# Antibody variants against Leptospira HigA

The binder covers a compact patch of helix and adjoining loop on HigA, the addiction module antidote protein of Leptospira. The patch offers a tyrosine ring, alanines and a proline for packing, serines for hydrogen bonds, and a positively charged lysine and arginine. The binder is an antibody Fv. Every structure and every effect on binding described here comes from computation, with no experiment behind it.

Target sequence: MSKKYNPHPGNILRDYLDEIGVSQYKLAAETGIPRSNLSNLILGKRSVTPEIAMRLGKFFGQTPKFWLNLQATHDLFEVQNVHGREIDKIRKYSEAV

Starting design: VH: QVQLQESGPGLVKPSETLSLTCTVSGFSIKKADWHWVRQAPGKGLEWLGVIDKKEEAYYNTPFTSRLTISVDTSKNQFSLKLSSVTAADTAVYYCARDGDTTLQHWGQGTLVTVSS VL: EIVLTQSPDFQSVTPKEKVTITCRASQSVGSDLHWYQQKPDQSPKLLIKHATELLSGIPSRFSGSGSGTDFTLTINSLEAEDAATYYCQQDFTILETFGQGTKLEIK

Computed backbone of the complex, before any changes:
């Protein structure tokens, strides 16, 4: 599947910054997130961490869970793409009753 | 390839404004962040400031009242103006491109002497 | 302001020896520490980015290590053309800073 179909949180951040006219430099200055971390996040080389989620949430007026959920959704989709056949073979736990 | 070239007067009188231009070729100035760095004779490198892709500038603390960095996108150039210069501002001035959060492309530098 | 302190300020070195230059930050800069080489009358040249990433075209005798506050540039077998001044630089914060420089000369 293409990356556009399962967007990385960094893709969403980049598109949002472009829409509101905020540079990566300004985001770094206002949030204290290092420019390298923002660059790697936007390039899809870095995951949203709890600290990054808290800082972005504060700046954009969102809950940190917004950014963490984007990351989790992306990661679950990636695991399904890579290991889905193996994982689909796992049987649901049944209690002996 | 990306090339940067500084230009401007090599001699500036005390109390006047030092004005330099960096001409960028082989790359669109709108697609990167651009820095000025200087080096006094026999001394180390000193970061002056940066102008980002949205044309917002950020300056080193000692220069916030005297330094202006600006962009002219029609000429693919960015500029430095440093007001109220003294002999302490004598240095080689470098422009540099911020790519991948590092300064990989530099101009050749231009010496500016502040003297009466 | 994050101050970067290099050691030594100056070193006279013999070819083929191992050379180690250190950079100490006044507070953590993570891995956002970069190394530049500057030869006389030349612009600085980026050697190593993000503490450990050797730039394409830079000889493999150069390496970088460290994170946080303590960083090292190593030249494993010094060559004559390595005589230069070396600077560390951080861009962890918007207020970027350089170390004071380390000058290497050939004995």
């Amino acid at each position: 599947m293409s990356k556009k179909y399962n967007p990385h949180p960094g893709n969403i951040l980049r598109d949002y910054l472009d829409e509101i006219g905020v540079s990566q430099y300004k985001l770094a200055a206002e949030t204290g997130i290092p420019r390298s971390n923002l660059s790697n996040l936007i390039l899809g080389k870095r995951s949203v961490t709890p600290e990054i989620a808290m800082r972005l949430g504060k700046f954009f007026g969102q809950t940190p869970k917004f950014w963490l959920n984007l990351q989790a959704t992306h990661d679950l989709f990636e695991v399904q793409n890579v290991h889905g056949r193996e994982i689909d073979k796992i049987r649901k736990y049944s209690e002996a009753v | 390839q990306v090339q940067l070239q500084e230009s401007g007067p090599g001699l500036v009188k005390p109390s006047e404004t030092l004005s330099l231009t960096c001409t960028v070729s082989g790359f669109s100035i709108k697609k990167a962040d651009w820095h000025w760095v200087r080096q006094a004779p026999g001394k180390g490198l000193e970061w002056l400031g940066v102008i980002d892709k949205k044309e917002e500038a950020y300056y080193n603390t000692p220069f916030t009242s005297r330094l202006t960095i600006s962009v002219d996108t029609s000429k693919n150039q960015f500029s430095l103006k440093l007001s109220s210069v003294t002999a302490a501002d004598t240095a080689v001035y470098y422009c540099a491109r911020d790519g991948d959060t590092t300064l990989q492309h530099w101009g050749q530098g231009t010496l500016v002497t502040v003297s009466s | 302001e994050i101050v970067l302190t290099q050691s030594p300020d100056f070193q006279s070195v013999t070819p083929k020896e191992k050379v180690t230059i250190t950079c100490r930050a006044s507070q953590s800069v993570g891995s956002d520490l970069h190394w530049y080489q500057q030869k006389p009358d030349q612009s600085p040249k980026l050697l190593i980015k993000h503490a450990t990433e050797l730039l394409s075209g830079i000889p493999s005798r150069f390496s970088g290590s460290g994170s946080g506050t303590d960083f090292t540039l190593t030249i494993n077998s010094l060559e004559a053309e390595d005589a230069a001044t070396y600077y560390c630089q951080q861009d962890f914060t918007i207020l970027e800073t350089f170390g004071q420089g380390t000058k290497l000369e050939i004995k």

Numbering runs sequentially along each chain and follows no antibody scheme. Binder residues are marked heavy or light.

At the start, target Tyr25 is surrounded by heavy Asp33, Val50, Asp52 and Tyr58 and by light Ile94 and Glu96. Target Arg35 forms salt bridges with heavy Asp98 and with light Asp91 and Glu96. Both of these target residues lie in helices.

## Heavy CDR2 at target Ser23

Carrying heavy Asp52 to Tyr, the binder is predicted to attach far less firmly than the starting design. The aspartate hydrogen bonds to target Ser23 and rests against target Tyr25. The variant cannot be placed reliably on the target, perhaps because the large ring does not fit where the short side chain sits.

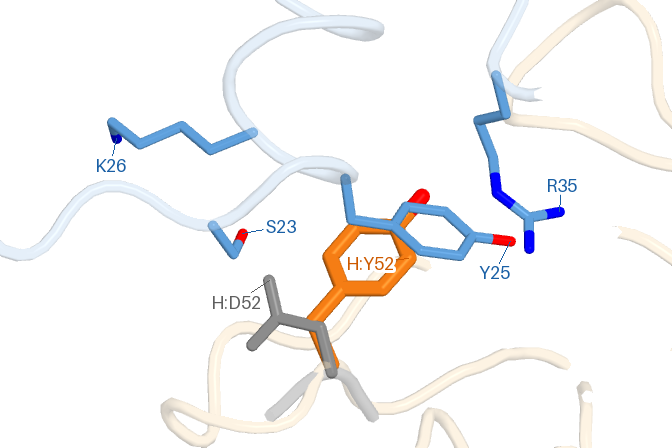
Heavy Asp52 to Tyr is overlaid on the earlier pose, with the old side chain gray, the new one orange, and target Ser23, Tyr25, Lys26 and Arg35 blue. Throughout, dashed lines are the polar contacts of just the one model drawn; the text counts only contacts that most of the models share.

The pairing of heavy Asp52 to Asn with light Glu96 to Met is a large predicted regression from the starting design. Asparagine keeps the shape of the aspartate facing target Ser23 but drops its charge. Methionine removes the carboxylate that bonds to target Tyr25 and Arg35. No dependable bound structure emerges, and the effects of the two changes cannot be separated.

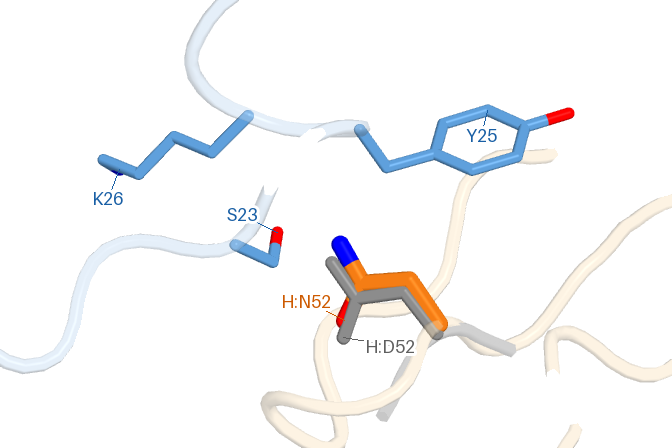
Heavy Asp52 to Asn is overlaid on the earlier pose beside target Ser23, Tyr25 and Lys26.

## The CDR3 loops around target Arg35

Adding heavy Thr101 to Ser should make little difference to modelled binding. The threonine, in CDR3, leans on target Arg35, while serine, a methyl group smaller, keeps no lasting contact. That packing appears to contribute little here, and the starting design is retained.

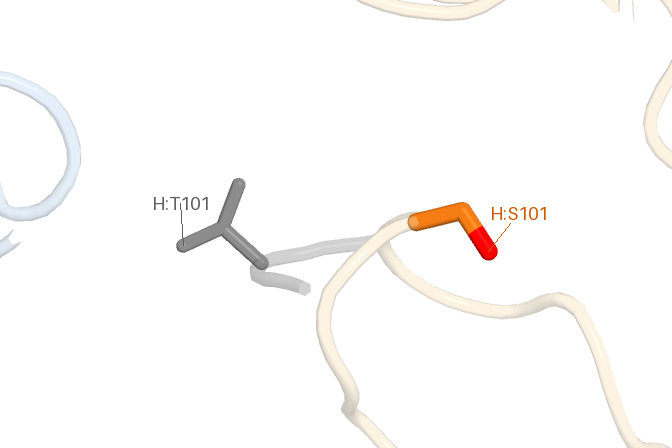
Heavy Thr101 to Ser is shown with the old binder overlaid on the new pose.

If the binder is given light Glu96 to Val, it is expected to bind about as well as the starting design. Valine gives up the hydrogen bond to target Tyr25 and the salt bridge to target Arg35. The arginine also loses light Asp91 and pairs with heavy Asp33. The glutamate thus seems dispensable, though the change is not carried forward.

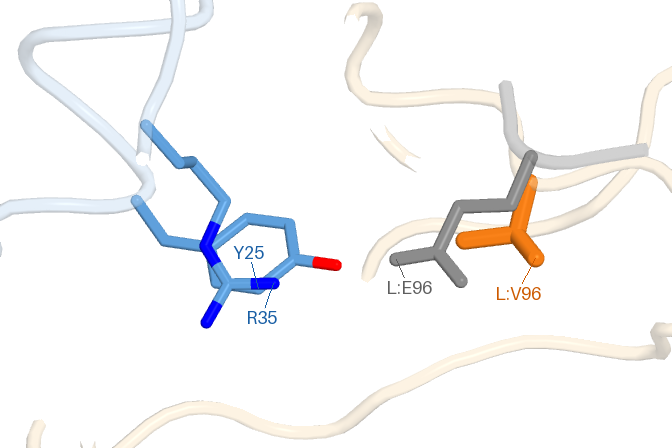
Light Glu96 to Val is shown with target Tyr25 and Arg35.

With heavy Lys53 to Val and light Glu96 to Leu, computed binding comes out stronger than for the starting design. Heavy Val53 grazes target Ser23, where the lysine has no stable contact. Light Leu96 trades the glutamate's polar bonds for a faint touch on target Tyr25. Light Ile94 gains a backbone hydrogen bond to that tyrosine, and heavy Asp33 leaves it for a salt bridge with target Arg35.

Leucine may help light CDR3 settle beside the ring without burying a charge, but neither change is tested alone. Both are carried forward in the best design so far.

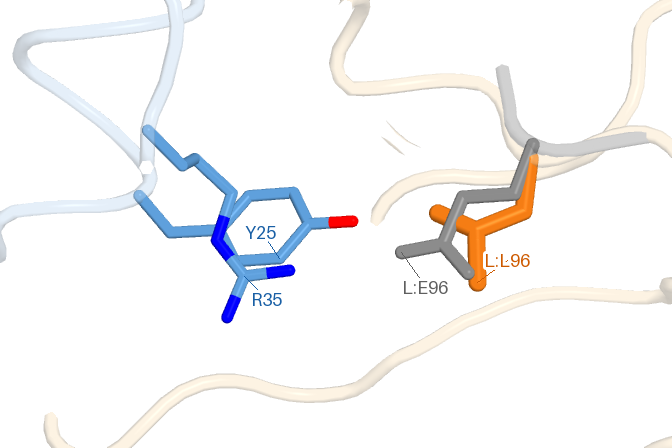
Light Glu96 to Leu is shown with target Tyr25 and Arg35.

## Light CDR3 and heavy CDR2 around target Tyr25

Carrying light Ile94 to Arg and light Leu96 to Arg, the binder is predicted to hold far less firmly than the best design so far. The isoleucine lies against target Tyr25, Ala28 and Ala29, and the leucine brushes the same tyrosine. The variant has no trustworthy pose. Long, positive side chains probably suit neither this nonpolar surface nor the nearby target Arg35.

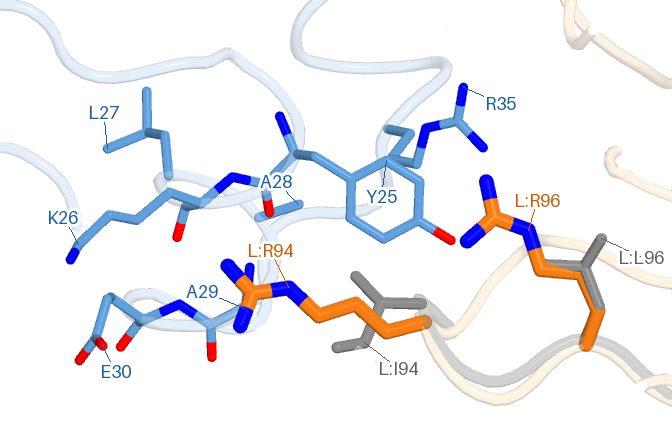
Light Ile94 to Arg and Leu96 to Arg are overlaid on the earlier pose near target Tyr25 through Glu30 and Arg35.

The variant combining heavy Asp52 to Gln and light Ile94 to Ser is a steep computed step down from the best design so far. Glutamine puts a longer, neutral group at the hydrogen bond to target Ser23, and serine removes most of the hydrocarbon covering target Tyr25, Ala28 and Ala29. Either could explain why the complex is not modelled with confidence.

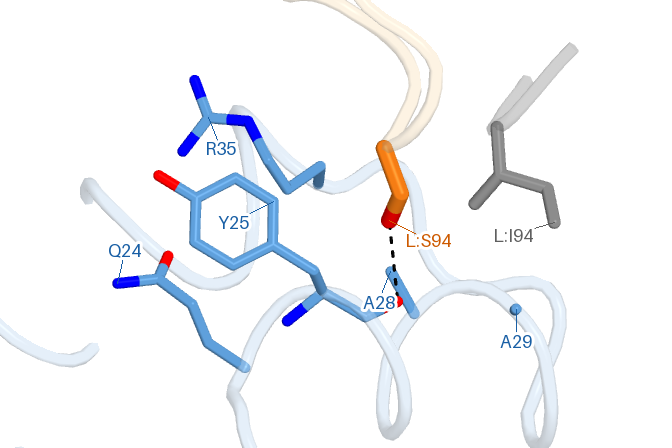
Light Ile94 to Ser is shown with target Gln24, Tyr25, Ala28, Ala29 and Arg35.

Adding heavy Asp52 to Thr is expected to make binding weaker than for the best design so far. Threonine still meets target Tyr25 but loses target Ser23. Heavy Glu56 takes over the hydrogen bond to that serine and exchanges its salt bridge with target Lys26 for simple packing, while heavy Asp33 parts from target Arg35. The aspartate may therefore matter partly because it leaves heavy Glu56 free to pair with the lysine.

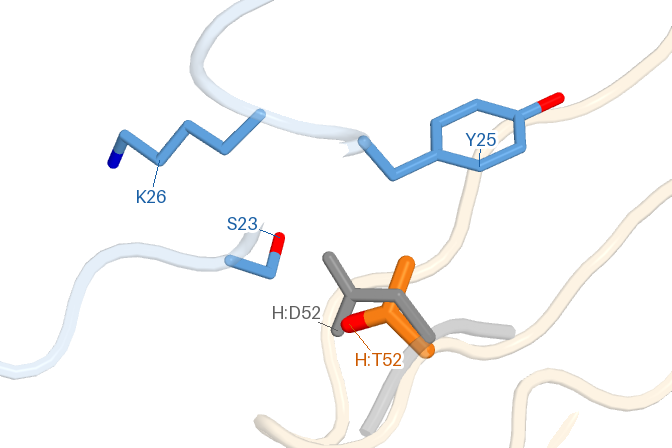
Heavy Asp52 to Thr is shown with target Ser23, Tyr25 and Lys26.

If the binder is given light Asp32 to Leu and light Ile94 to Phe, it is predicted to bind far worse than the best design so far. Leucine cannot reproduce the hydrogen bond from light CDR1 to target Ser36, and phenylalanine may be too bulky for the place beside target Ala28 and Ala29. The bound arrangement is uncertain, so both explanations remain open.

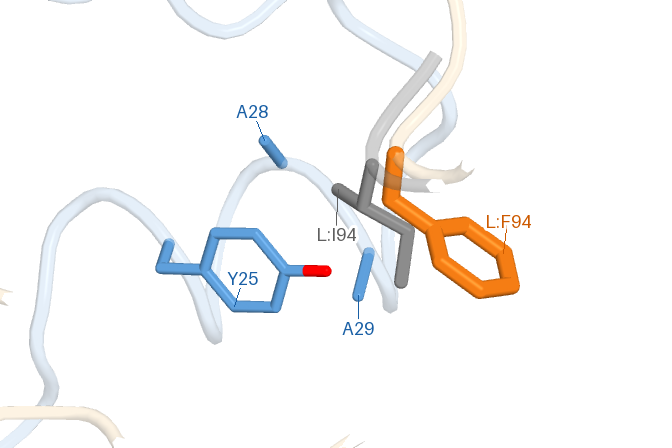
Light Ile94 to Phe is shown with target Tyr25, Ala28 and Ala29.

With heavy Glu56 to Pro and light Ile94 to Val, modelled binding comes out far weaker than for the best design so far. Proline removes the charge that pairs with target Lys26 and may distort heavy CDR2. Valine shortens the side chain covering target Tyr25 and the neighbouring alanines. No reliable pose results, and the cost of valine alone is unknown.

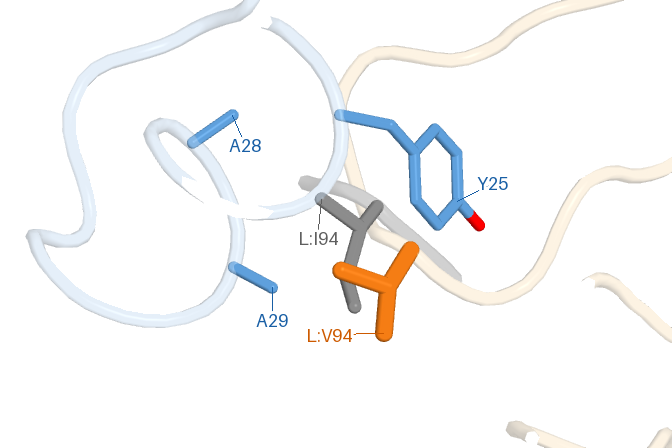
Light Ile94 to Val is shown with target Tyr25, Ala28 and Ala29.

## Heavy CDR3 and the neighbouring acids

Carrying heavy Gly99 to Glu, the binder is predicted to attach more firmly, and this variant becomes the best design so far. Neither residue keeps a contact with the target, and the salt bridge from heavy Asp33 to target Arg35 disappears, so the contacts do not explain the gain. Replacing glycine might stiffen the loop, or the added negative charge might favor this positive patch from a distance.

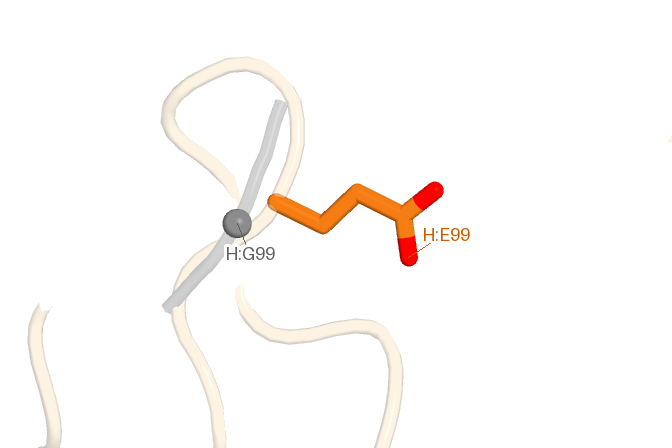
Heavy Gly99 to Glu is shown in close-up.

Heavy Asp98 to Ala together with light Asp91 to Glu marks a large predicted regression from the best design so far. Both aspartates pair with target Arg35. Alanine deletes one carboxylate and glutamate extends the reach of the other, and the variant finds no convincing placement. Disrupted pairing with the arginine is a plausible cause, though it cannot be assigned to either change.

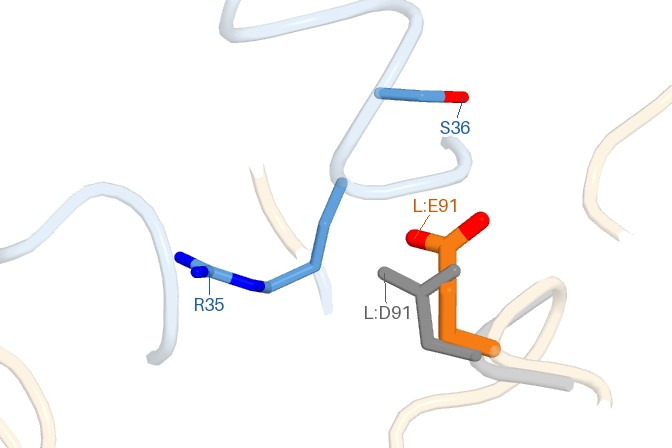
Light Asp91 to Glu is shown with target Arg35 and Ser36.

## Heavy CDR2 along the target loop from Gly21 to Ser23

Adding heavy Asp52 to Gln alone should make computed binding far weaker than for the best design so far. The aspartate both touches and hydrogen bonds to target Ser23, whereas glutamine leaves the pose unresolved. Taken with tyrosine and threonine, this suggests that the site favors a short carboxylate. Glutamine could also account for the earlier loss when it is paired with light Ser94.

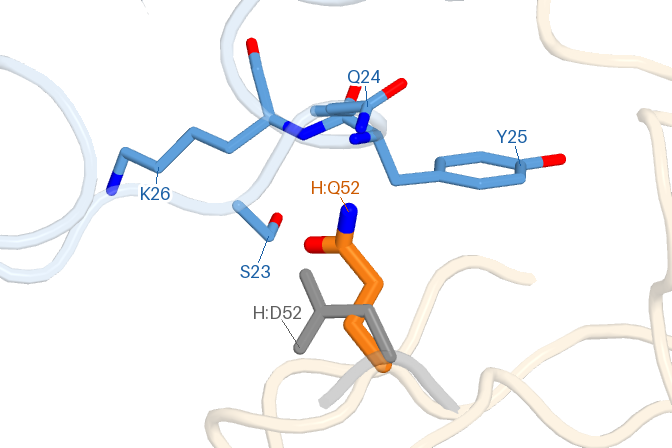
Heavy Asp52 to Gln is overlaid on the earlier pose beside target Ser23, Gln24, Tyr25 and Lys26.

If the binder is given heavy Lys54 to His, it is expected to bind worse than the best design so far. Lysine lies along target Gly21 and Ser23. Histidine keeps those contacts and also reaches target Val22, so lost contact is not the explanation. A flexible chain may simply follow this loop more comfortably than a rigid ring.

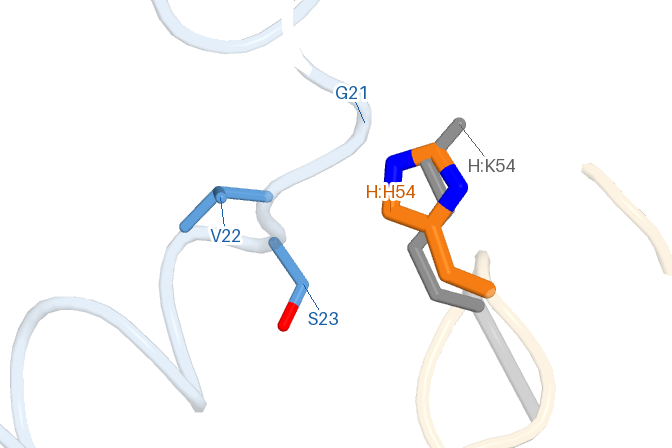
Heavy Lys54 to His is shown with target Gly21, Val22 and Ser23.

With heavy Asp52 to Gln and light Ile94 to Val, predicted binding comes out far weaker than for the best design so far. The changes alter the partners of target Ser23 and of target Tyr25, Ala28 and Ala29, and no credible complex is obtained. Since glutamine alone gives a similar result, this variant says little about valine.

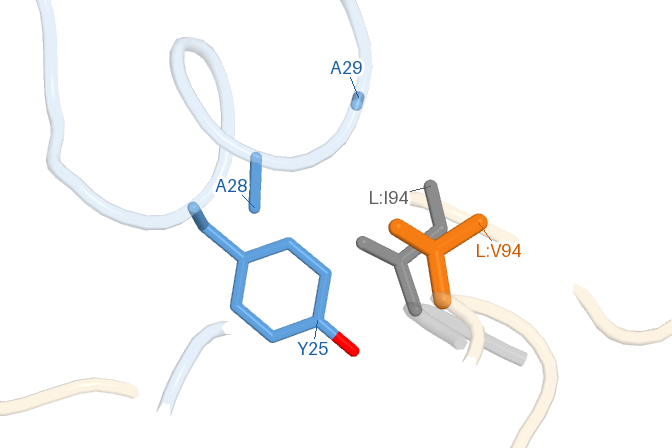
Light Ile94 to Val is overlaid on the earlier pose beside target Tyr25, Ala28 and Ala29.

## The side chains facing target Arg35

Carrying light Asp91 to Ser, the binder is predicted to hold the target more firmly, and the change joins the best design so far. The salt bridge to target Arg35 gives way to a glancing contact. Meanwhile heavy Asp52 regains its packing against target Tyr25, and heavy Thr101 meets target Ser36. With heavy Asp98 already pairing with the arginine, another acid may cost more to strip of water than it returns.

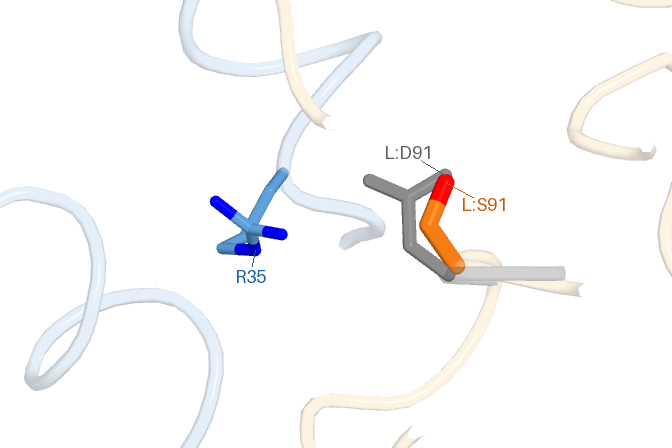
Light Asp91 to Ser is shown with target Arg35.

Heavy Asp98 to Glu is a large computed setback from the best design so far. The salt bridge to target Arg35 survives, and the arginine even gains a bridge to heavy Asp33 and packing from light Ile94, while heavy Thr101 loses target Ser36. These contacts hardly explain so large a drop. The extra methylene may push the arginine or heavy CDR3 into a less favorable position.

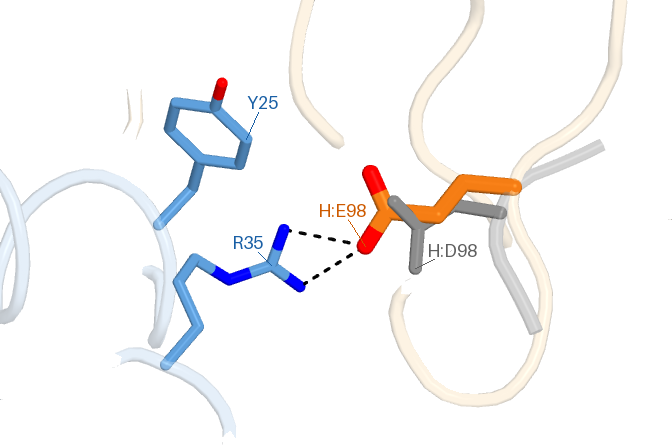
Heavy Asp98 to Glu is shown with target Tyr25 and Arg35.

Adding light Ser91 to Tyr is expected to make binding far weaker than for the best design so far. Serine only skims target Arg35, and with tyrosine the binder has no well-defined position on the target. The ring probably crowds a space that accommodates serine or aspartate.

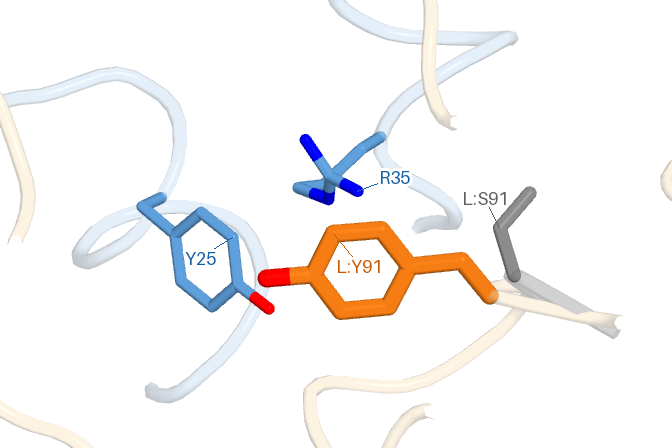
Light Ser91 to Tyr is overlaid on the earlier pose beside target Tyr25 and Arg35.

## The whole interface

The best design overall carries heavy Lys53 to Val, heavy Gly99 to Glu, light Asp91 to Ser and light Glu96 to Leu. It is predicted to bind far better than the starting design, and its interface is modelled with confidence.

Final design: VH: QVQLQESGPGLVKPSETLSLTCTVSGFSIKKADWHWVRQAPGKGLEWLGVIDVKEEAYYNTPFTSRLTISVDTSKNQFSLKLSSVTAADTAVYYCARDEDTTLQHWGQGTLVTVSS VL: EIVLTQSPDFQSVTPKEKVTITCRASQSVGSDLHWYQQKPDQSPKLLIKHATELLSGIPSRFSGSGSGTDFTLTINSLEAEDAATYYCQQSFTILLTFGQGTKLEIK

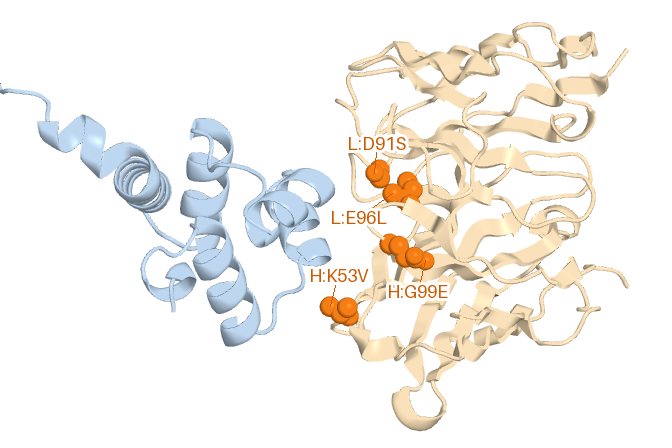
The final complex shows the target in pale blue and the binder in pale orange, with side chains that differ from the start as orange spheres.

The predictions favor a largely nonpolar surround for target Tyr25, supplied by heavy Val50, heavy Tyr58 and light Ile94. The isoleucine also covers target Ala28 and Ala29 and makes a backbone hydrogen bond to the tyrosine. Every variant replacing it fares poorly, although each includes a second change. Nearby, light Phe92 rests on target Pro34 and light Asp32 hydrogen bonds to target Ser36.

The clearest predicted preferences are for short acids: heavy Asp52 at target Ser23 and heavy Asp98 at target Arg35. Heavy Lys54 is preferred to histidine along the target loop, and heavy Glu56 supplies the countercharge for target Lys26. Heavy Glu99 is favored over glycine despite making no steady contact.

Around target Arg35, the predictions favor a well-placed aspartate with neutral neighbours: a small serine at light 91 and, in combination with heavy Val53, a leucine at light 96. They argue against bulky rings at heavy 52 or light 91, longer side chains at heavy 52 or 98, and paired arginines at light 94 and 96.